Candidate Binders Against a Bacterial Histidine Kinase Domain

The target was the dimerisation/phosphoacceptor domain of a signal transduction histidine kinase from a Chloroflexota bacterium, and the binder was an antibody Fv of one heavy and one light variable domain.

Target sequence: METQGQANVWQELAELVNALPLEERRRLRDALRRWTHDLGHNIGLVRTSEGLMRREMEQAALVVDTELLDIIGGAARSLMELLAEVRQLPEHIDDKTP
Starting heavy and light sequences: VH: QVQLQESGPGLVKPSETLSLTCTVSGGSSGNTLLYYGWIRQPPGKGLEWIGSIEGKDKTSYNPSLKSRVTISVDTSKNQFSLKMNSMTAADTAVYYCARQDVSIIKIGGRYHPGIKEYWGQGTLVTVSS VL: QSALTQPPSVSGAPGQRVAISCTGSSANIAAPDGVHWYQQLPRTAPKLLIYGDKLRPSGVPDRFSGSQSGTSASLVITGLQPEDEADYFCQSVDYVNERRVFGTGTKVTVL

Residues were numbered sequentially along each chain. Every structure and ranking below was computed by a prediction model; no binding was measured.

The site lay on target helices and mixed nonpolar residues (Leu45, Leu52, Met80, Leu83, Ala84) with charged and polar ones (Arg33, His37, His41, Arg47, Arg55, Arg87, Glu91). In the starting model, heavy Asn31, Leu33 and Ile104 lay against target Leu52, while heavy Tyr111 and His112 met target His41. On the light chain, Asp33 formed a salt bridge with target Arg47, Tyr95 packed against the same arginine, and Ala27 and Ala30 offered backbone hydrogen bonds to target Glu91 and Arg87.

1. The first candidate combined light Ser26→Asn + light Pro32→Ile. Ser26 had packed against target Glu91, and Pro32 against target Met80. The candidate ranked level with the starting design, which remained the running best. Asn26 kept its contact, and Ile32 touched target Gly40 as well as Met80, although the salt bridge from light Asp33 to target Arg47 disappeared. Proline and isoleucine are both nonpolar, which may explain why the swap at 32 was tolerated.

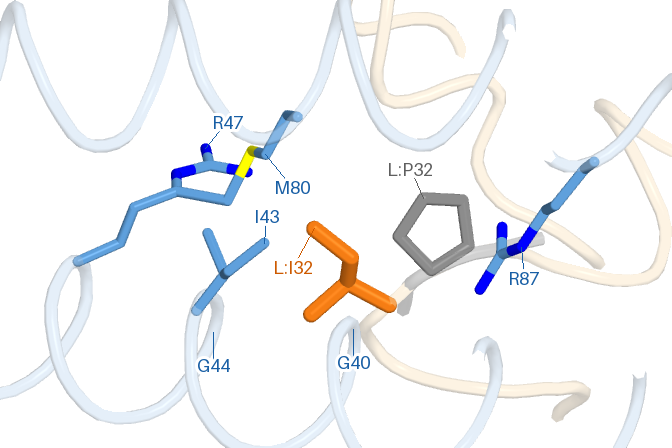
Light Pro32→Ile near target Gly40, Ile43, Gly44, Arg47, Met80 and Arg87; old side chain gray, new one orange, target residues blue. Throughout, dashed lines are the polar contacts of just the one model drawn; the text counts only contacts that most of the models share.

2. The next candidate carried heavy Ile104→Phe + light Tyr95→Phe. Ile104 had sat against target Thr48, Ser49 and Leu52, and Tyr95 against target Arg47. It ranked far lower, and the running best was unchanged. The model settled on no reliable binding arrangement, so no new contacts could be read. The larger ring at heavy 104 may have fitted poorly, but the loss of the light Tyr95 hydroxyl could equally have mattered.

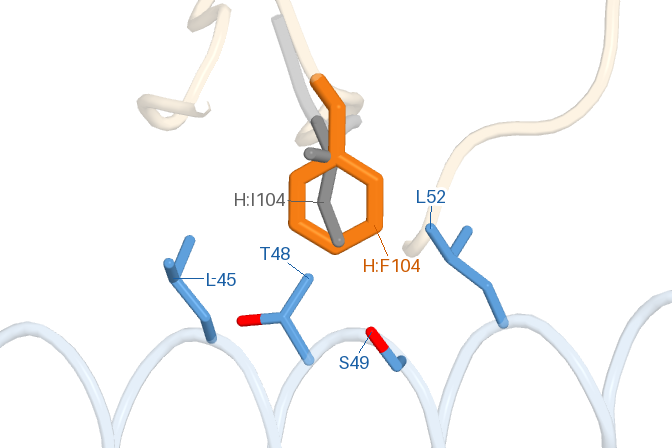
Heavy Ile104→Phe near target Leu45, Thr48, Ser49 and Leu52.

3. Heavy Leu33→Trp + heavy Val102→Asp came next. Leu33 had packed on target Gly51 and Leu52; Val102 had only grazed Thr48 and Leu52. This candidate also ranked far lower and was set aside. Again the predicted pose was too uncertain to yield contacts. One plausible reason is that Asp102 brought a charge close to nonpolar Leu52, though the bulk of Trp33 cannot be excluded.

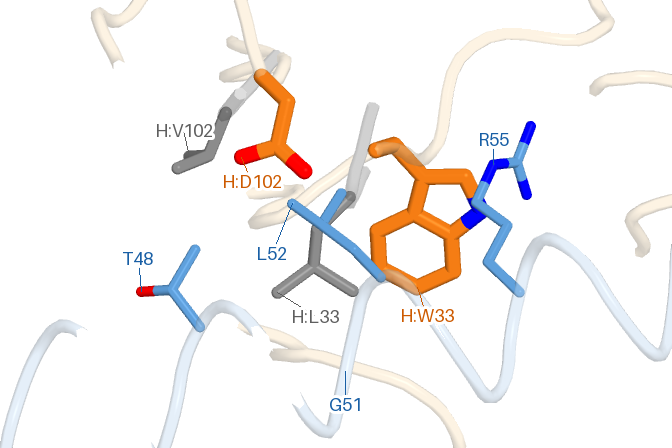
Heavy Leu33→Trp and heavy Val102→Asp, laid onto the earlier design's pose, near target Thr48, Gly51, Leu52 and Arg55.

4. Heavy Val102→Phe + light Tyr95→Asn changed two positions already examined, each with a different residue. The starting contacts were those described above: a light touch on target Thr48 and Leu52 from Val102, and packing on target Arg47 from Tyr95. The candidate ranked lower, and the running best stood. No dependable pose emerged. Asparagine lacks the aromatic ring of tyrosine, which may have weakened the predicted packing, but the two swaps could not be separated.

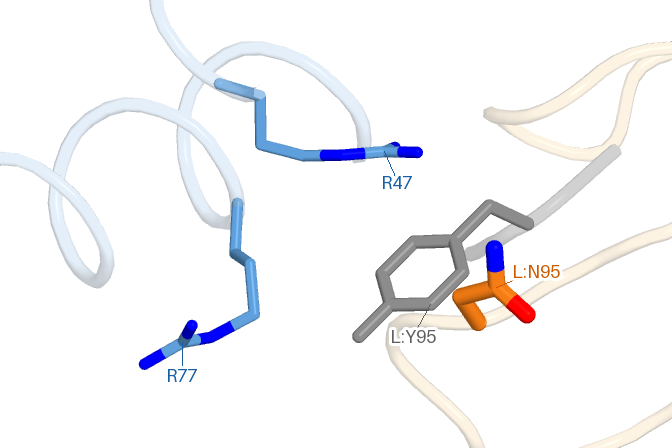
Light Tyr95→Asn near target Arg47 and Arg77.

5. Heavy Tyr111→Trp + light Ala30→Leu followed. Tyr111 had packed on target Leu45 and hydrogen-bonded to target His41 through its backbone; Ala30 had made a backbone hydrogen bond to target Arg87. The candidate ranked about level, so nothing was carried forward. Trp111 kept the backbone bond but not the packing, while Leu30 packed on target Arg33 and bonded through its backbone to His37. Heavy Tyr35 and Glu54 gained polar contacts with target Arg47 as light Asp33 lost its salt bridge there. These exchanges may roughly have cancelled out.

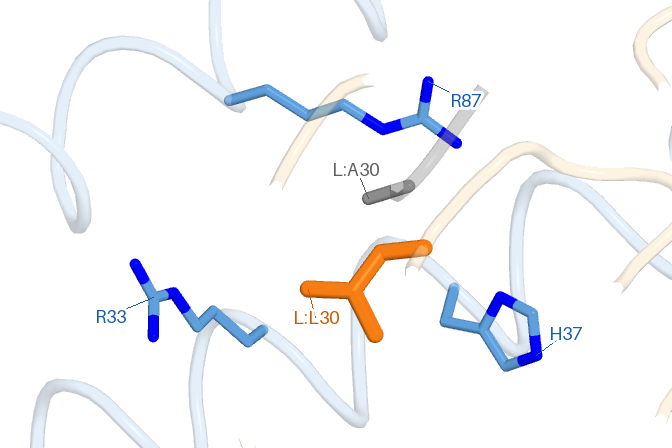
Light Ala30→Leu near target Arg33, His37 and Arg87.

6. In heavy Pro113→Val + light Asn28→Ser, the old Pro113 had skimmed target His41 and Leu45, and Asn28 had no lasting target contact. This candidate ranked higher and became the running best. The pose shifted: Val113 packed on target Gly44 and Leu45, heavy Ile104 reached Leu45, heavy Leu33 reached Arg55, and light Ala31 bonded through its backbone to Arg87. Nonpolar Val113 against nonpolar Leu45 is a likely contributor, but Ser28, still without contact, was not tested separately.

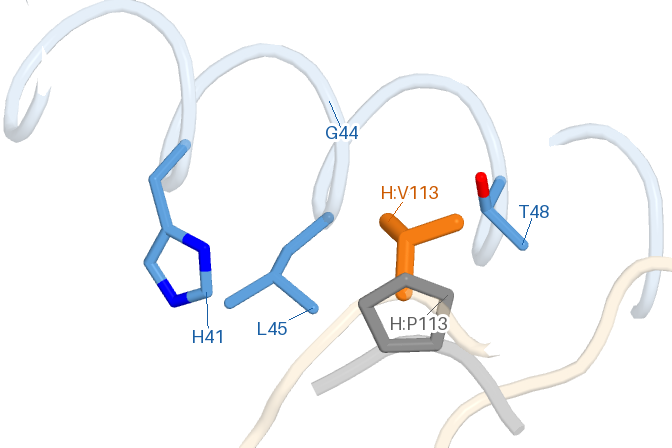
Heavy Pro113→Val near target His41, Gly44, Leu45 and Thr48.

7. To this new running best were added heavy His112→Tyr + light Ala31→Gly. His112 had packed on target His41, and Ala31 had held its backbone hydrogen bond to target Arg87. The candidate ranked higher again and was carried forward. Tyr112 still packed on His41, whereas Gly31 merely brushed Arg87. Light Asp53 now hydrogen-bonded to target His37, and light Tyr95 packed on Met80 and Ala84; Val113 lost Gly44. The broader aromatic ring at heavy 112 may have helped, though the separate effect of Gly31 is unknown.

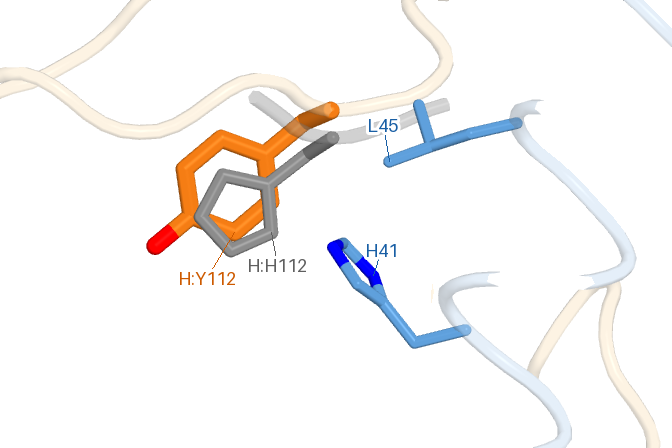
Heavy His112→Tyr near target His41 and Leu45.

8. Heavy Glu117→Asp + light Lys54→Ser altered two residues without steady target contacts. The candidate ranked about level, leaving the running best in place. Neither new side chain gained a contact, although light Tyr95 lost a hydrogen bond to target Arg87. Distance from the target is the simplest explanation for the small effect.

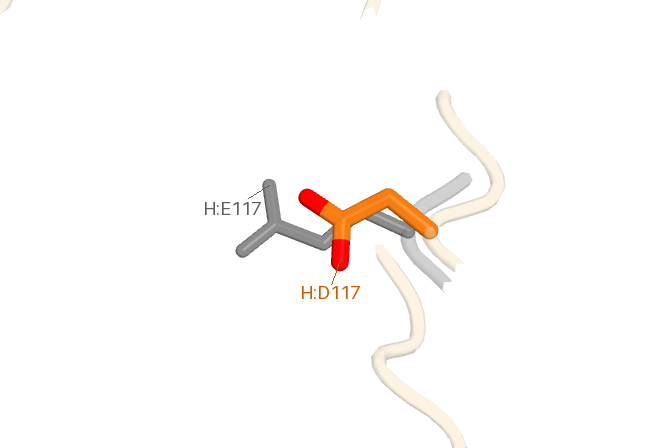
Heavy Glu117→Asp, with no target residue close enough to be drawn.

9. Heavy Leu33→Phe + light Ser26→Leu returned to two contact positions. In the running best, Leu33 packed on target Thr48, Gly51 and Leu52, and Ser26 on target Arg87 and Glu91. The candidate ranked lower and was not kept. Phe33 held Gly51 and Leu52 but lost Thr48; Leu26 kept both its neighbours. Heavy Asn31 also lost Leu52, and light Tyr95 its bond to Arg87. The larger phenylalanine may have suited the heavy-chain contact less well, but Leu26 could share responsibility.

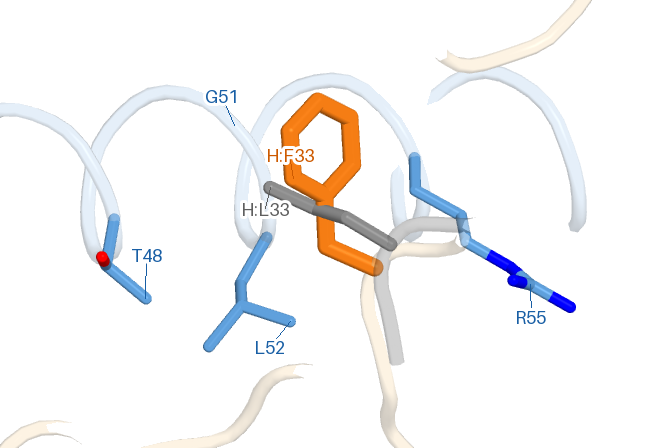
Heavy Leu33→Phe near target Thr48, Gly51, Leu52 and Arg55.

10. Heavy Ser28→Pro + heavy Tyr111→Arg was the following pair. Ser28 had only skirted target Arg55, while Tyr111 packed on target Leu45 and bonded through its backbone to His41. The ranking was about level, and the running best did not change. Pro28 stayed at the margin, Arg111 retained both contacts, and heavy Arg110 newly packed on His41. Because the bond at 111 came from the backbone, it could persist with a very different side chain.

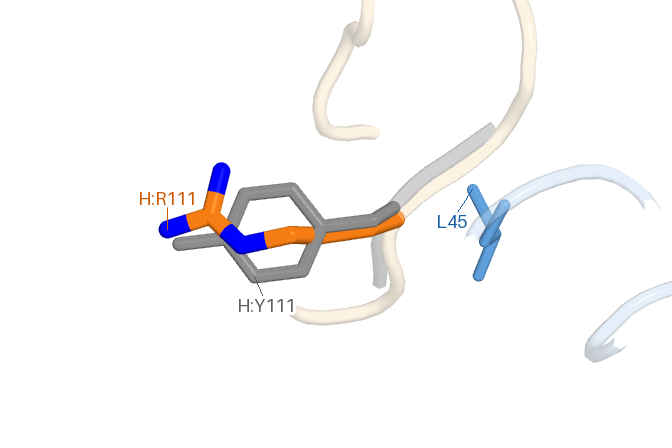
Heavy Tyr111→Arg near target Leu45.

11. Heavy Gln100→Arg + light Val35→Phe changed two residues that had no steady contact with the target. The candidate ranked higher and became the running best. Neither Arg100 nor Phe35 touched the target steadily. Elsewhere, light Ala27 and Ile29 gained backbone hydrogen bonds to target Arg87 while Ala30 lost its own, and light Pro32 packed on Ile43. The effect may have been indirect, but the contacts do not show how, or which swap mattered.

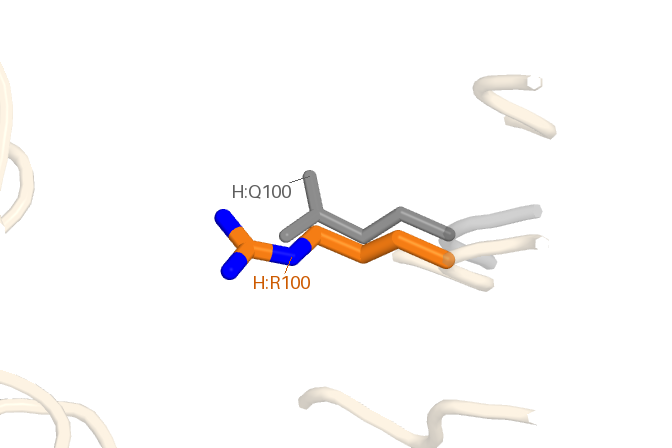
Heavy Gln100→Arg, with no target residue close enough to be drawn.

12. Light Lys54→Ser + light Val96→Ile started from that design. Lys54 had no steady target contact, and Val96 only grazed target Met80 and Ala84. The candidate ranked about level and was not carried forward. Ser54 remained without contact; Ile96 packed on Glu81 and Ala84. Isoleucine is only slightly larger than valine, consistent with a small effect.

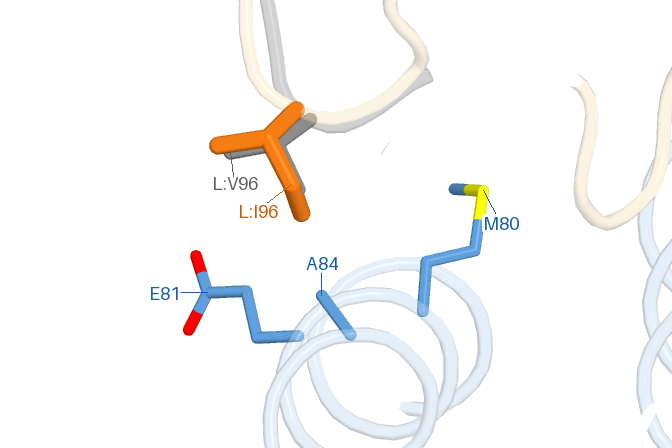
Light Val96→Ile near target Met80, Glu81 and Ala84.

13. Light Pro57→Glu + light Val96→Ile paired the same swap at 96 with a new partner. Pro57 had made no steady contact, and Val96 still only grazed Met80 and Ala84. Once more the ranking was about level, and the running best stayed. This time neither Glu57 nor Ile96 held a steady target contact, so the slight touch of Val96 was apparently dispensable.

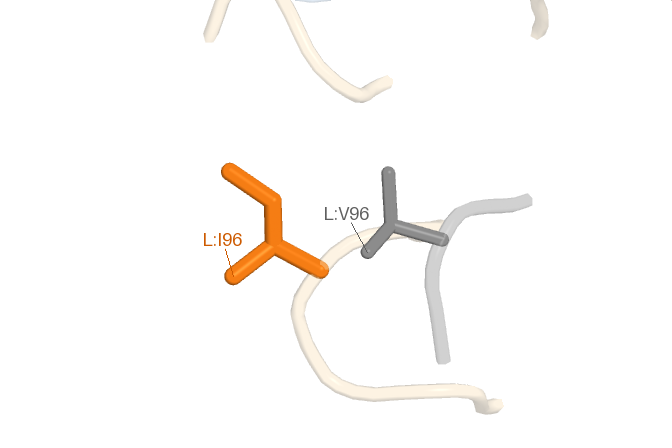
Light Val96→Ile, with the old binder laid onto the new pose and no target residue close enough to be drawn.

14. Heavy Glu117→Asp + light Val96→Ile brought together two swaps seen before. Glu117 had no steady contact, and Val96 had its marginal one with Met80 and Ala84. The outcome was about level, with no change to the running best. Asp117 stayed clear of the target; Ile96 packed on Glu81 and Ala84 and made a backbone hydrogen bond to Arg77. These added contacts brought no clear predicted gain, for reasons the model leaves open.

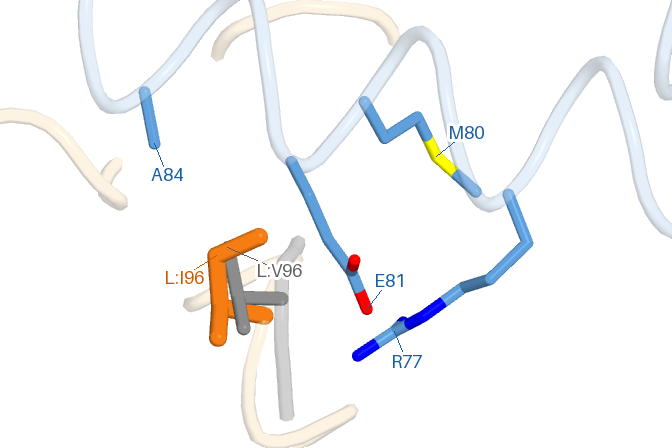
Light Val96→Ile near target Arg77, Met80, Glu81 and Ala84.

15. Heavy Leu33→Val + heavy Leu34→Asp altered neighbouring residues. Leu33 had packed on target Gly51, Leu52 and Arg55, and Leu34 had just reached Arg55. The candidate ranked far lower, and the running best was retained. Val33 lost all steady contact and Asp34 only neared Arg47. Heavy Thr32 gained Leu52, but heavy Asn31 lost it, light Asp33 lost its salt bridge, and light Tyr95 lost a hydrogen bond to the backbone of Ala84. Valine's shorter side chain may have reached the target less well, though Asp34 could also have contributed.

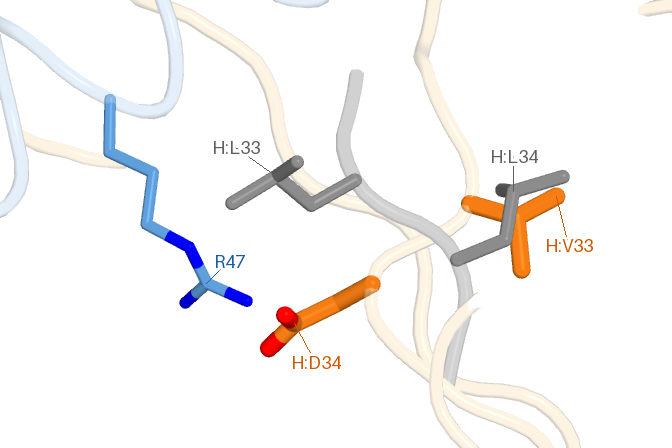
Heavy Leu33→Val and heavy Leu34→Asp, with the old binder laid onto the new pose, near target Arg47.

16. Heavy Tyr111→Phe + light Glu98→Asp came next. Tyr111 had packed on target Leu45 and bonded through its backbone to His41; Glu98 had no steady contact. The candidate ranked about level, and neither swap was adopted. Phe111 preserved both contacts, and Asp98 remained without one. The tyrosine hydroxyl therefore seemed unnecessary to the predicted contacts at heavy 111.

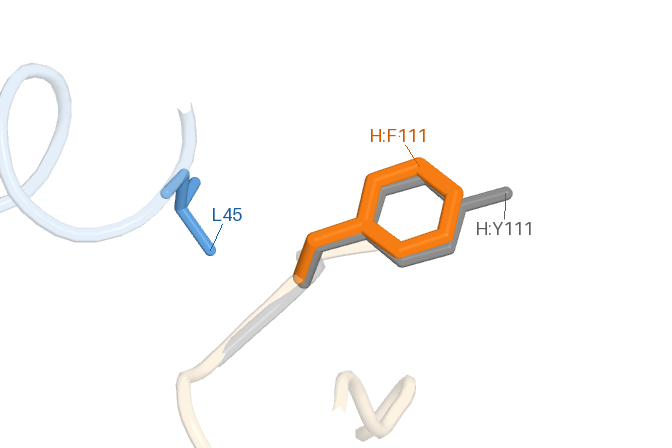
Heavy Tyr111→Phe near target Leu45.

17. Light Ala27→Asn + light Asp33→Thr changed two contact residues. Ala27 had made a backbone hydrogen bond to target Arg87, and Asp33 a salt bridge with target Arg47. The candidate ranked far lower and was rejected. Neither replacement held a steady contact; light Pro32 lost Ile43, light Thr71 lost Glu91, and light Tyr95 lost its bond to the Ala84 backbone. Uncharged threonine cannot form the salt bridge, but that loss alone may not explain the fall, since earlier candidates lost it and still ranked level.

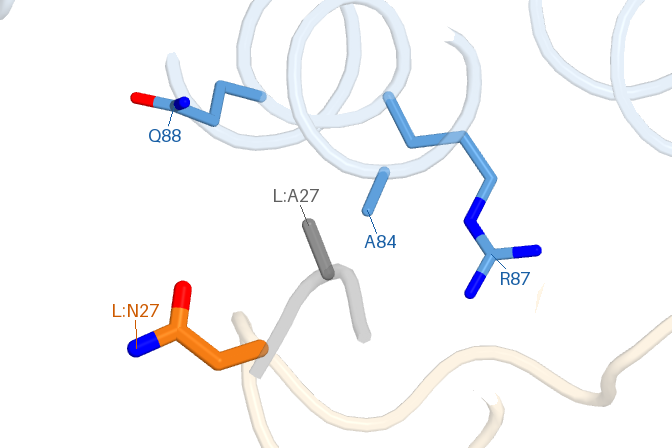
Light Ala27→Asn near target Ala84, Arg87 and Gln88.

The overall best was the candidate carrying heavy Gln100→Arg + light Val35→Phe on top of the swaps kept earlier. It was predicted to rank far higher than the starting design.

Final heavy and light sequences: VH: QVQLQESGPGLVKPSETLSLTCTVSGGSSGNTLLYYGWIRQPPGKGLEWIGSIEGKDKTSYNPSLKSRVTISVDTSKNQFSLKMNSMTAADTAVYYCARRDVSIIKIGGRYYVGIKEYWGQGTLVTVSS VL: QSALTQPPSVSGAPGQRVAISCTGSSASIAGPDGFHWYQQLPRTAPKLLIYGDKLRPSGVPDRFSGSQSGTSASLVITGLQPEDEADYFCQSVDYVNERRVFGTGTKVTVL

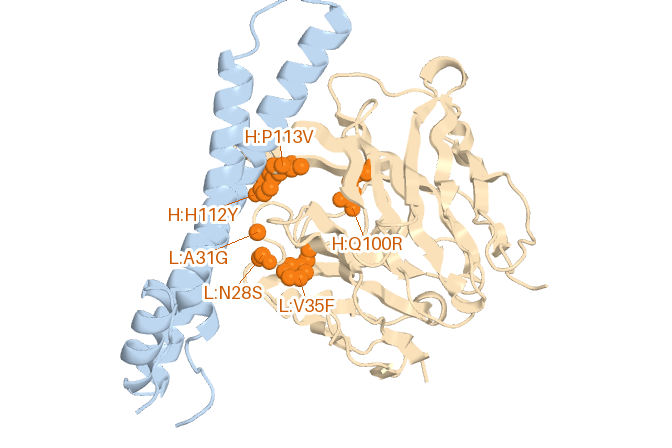
The whole final complex, with the target pale blue, the binder pale orange, and the side chains that differ from the start shown as orange spheres.

For this target, the predictions favor a nonpolar heavy-chain patch against Leu45, Thr48, Gly51 and Leu52. Leucine at heavy 33 looked best: tryptophan, phenylalanine and valine all came in candidates that ranked lower, though never alone. Isoleucine at heavy 104 and valine at heavy 113 suited the same patch, and tyrosine at heavy 112 suited His41, with the same caution about paired swaps. Heavy 111 was permissive, accepting tryptophan, arginine or phenylalanine while its backbone kept the bond to His41.

On the light chain, the predictions favor tyrosine at 95, beside Met80, Leu83 and Ala84, and an acidic residue at 33 facing Arg47. A small nonpolar residue at 32 and backbone hydrogen bonds from 27 and 29 to Arg87 completed the surface. Isoleucine at 96 changed little in any pairing. The choices to avoid, on this evidence, are resized side chains at heavy 33, phenylalanine or asparagine at light 95, and aspartate or phenylalanine at heavy 102. Each of these warnings rests on paired swaps and would need single changes to confirm.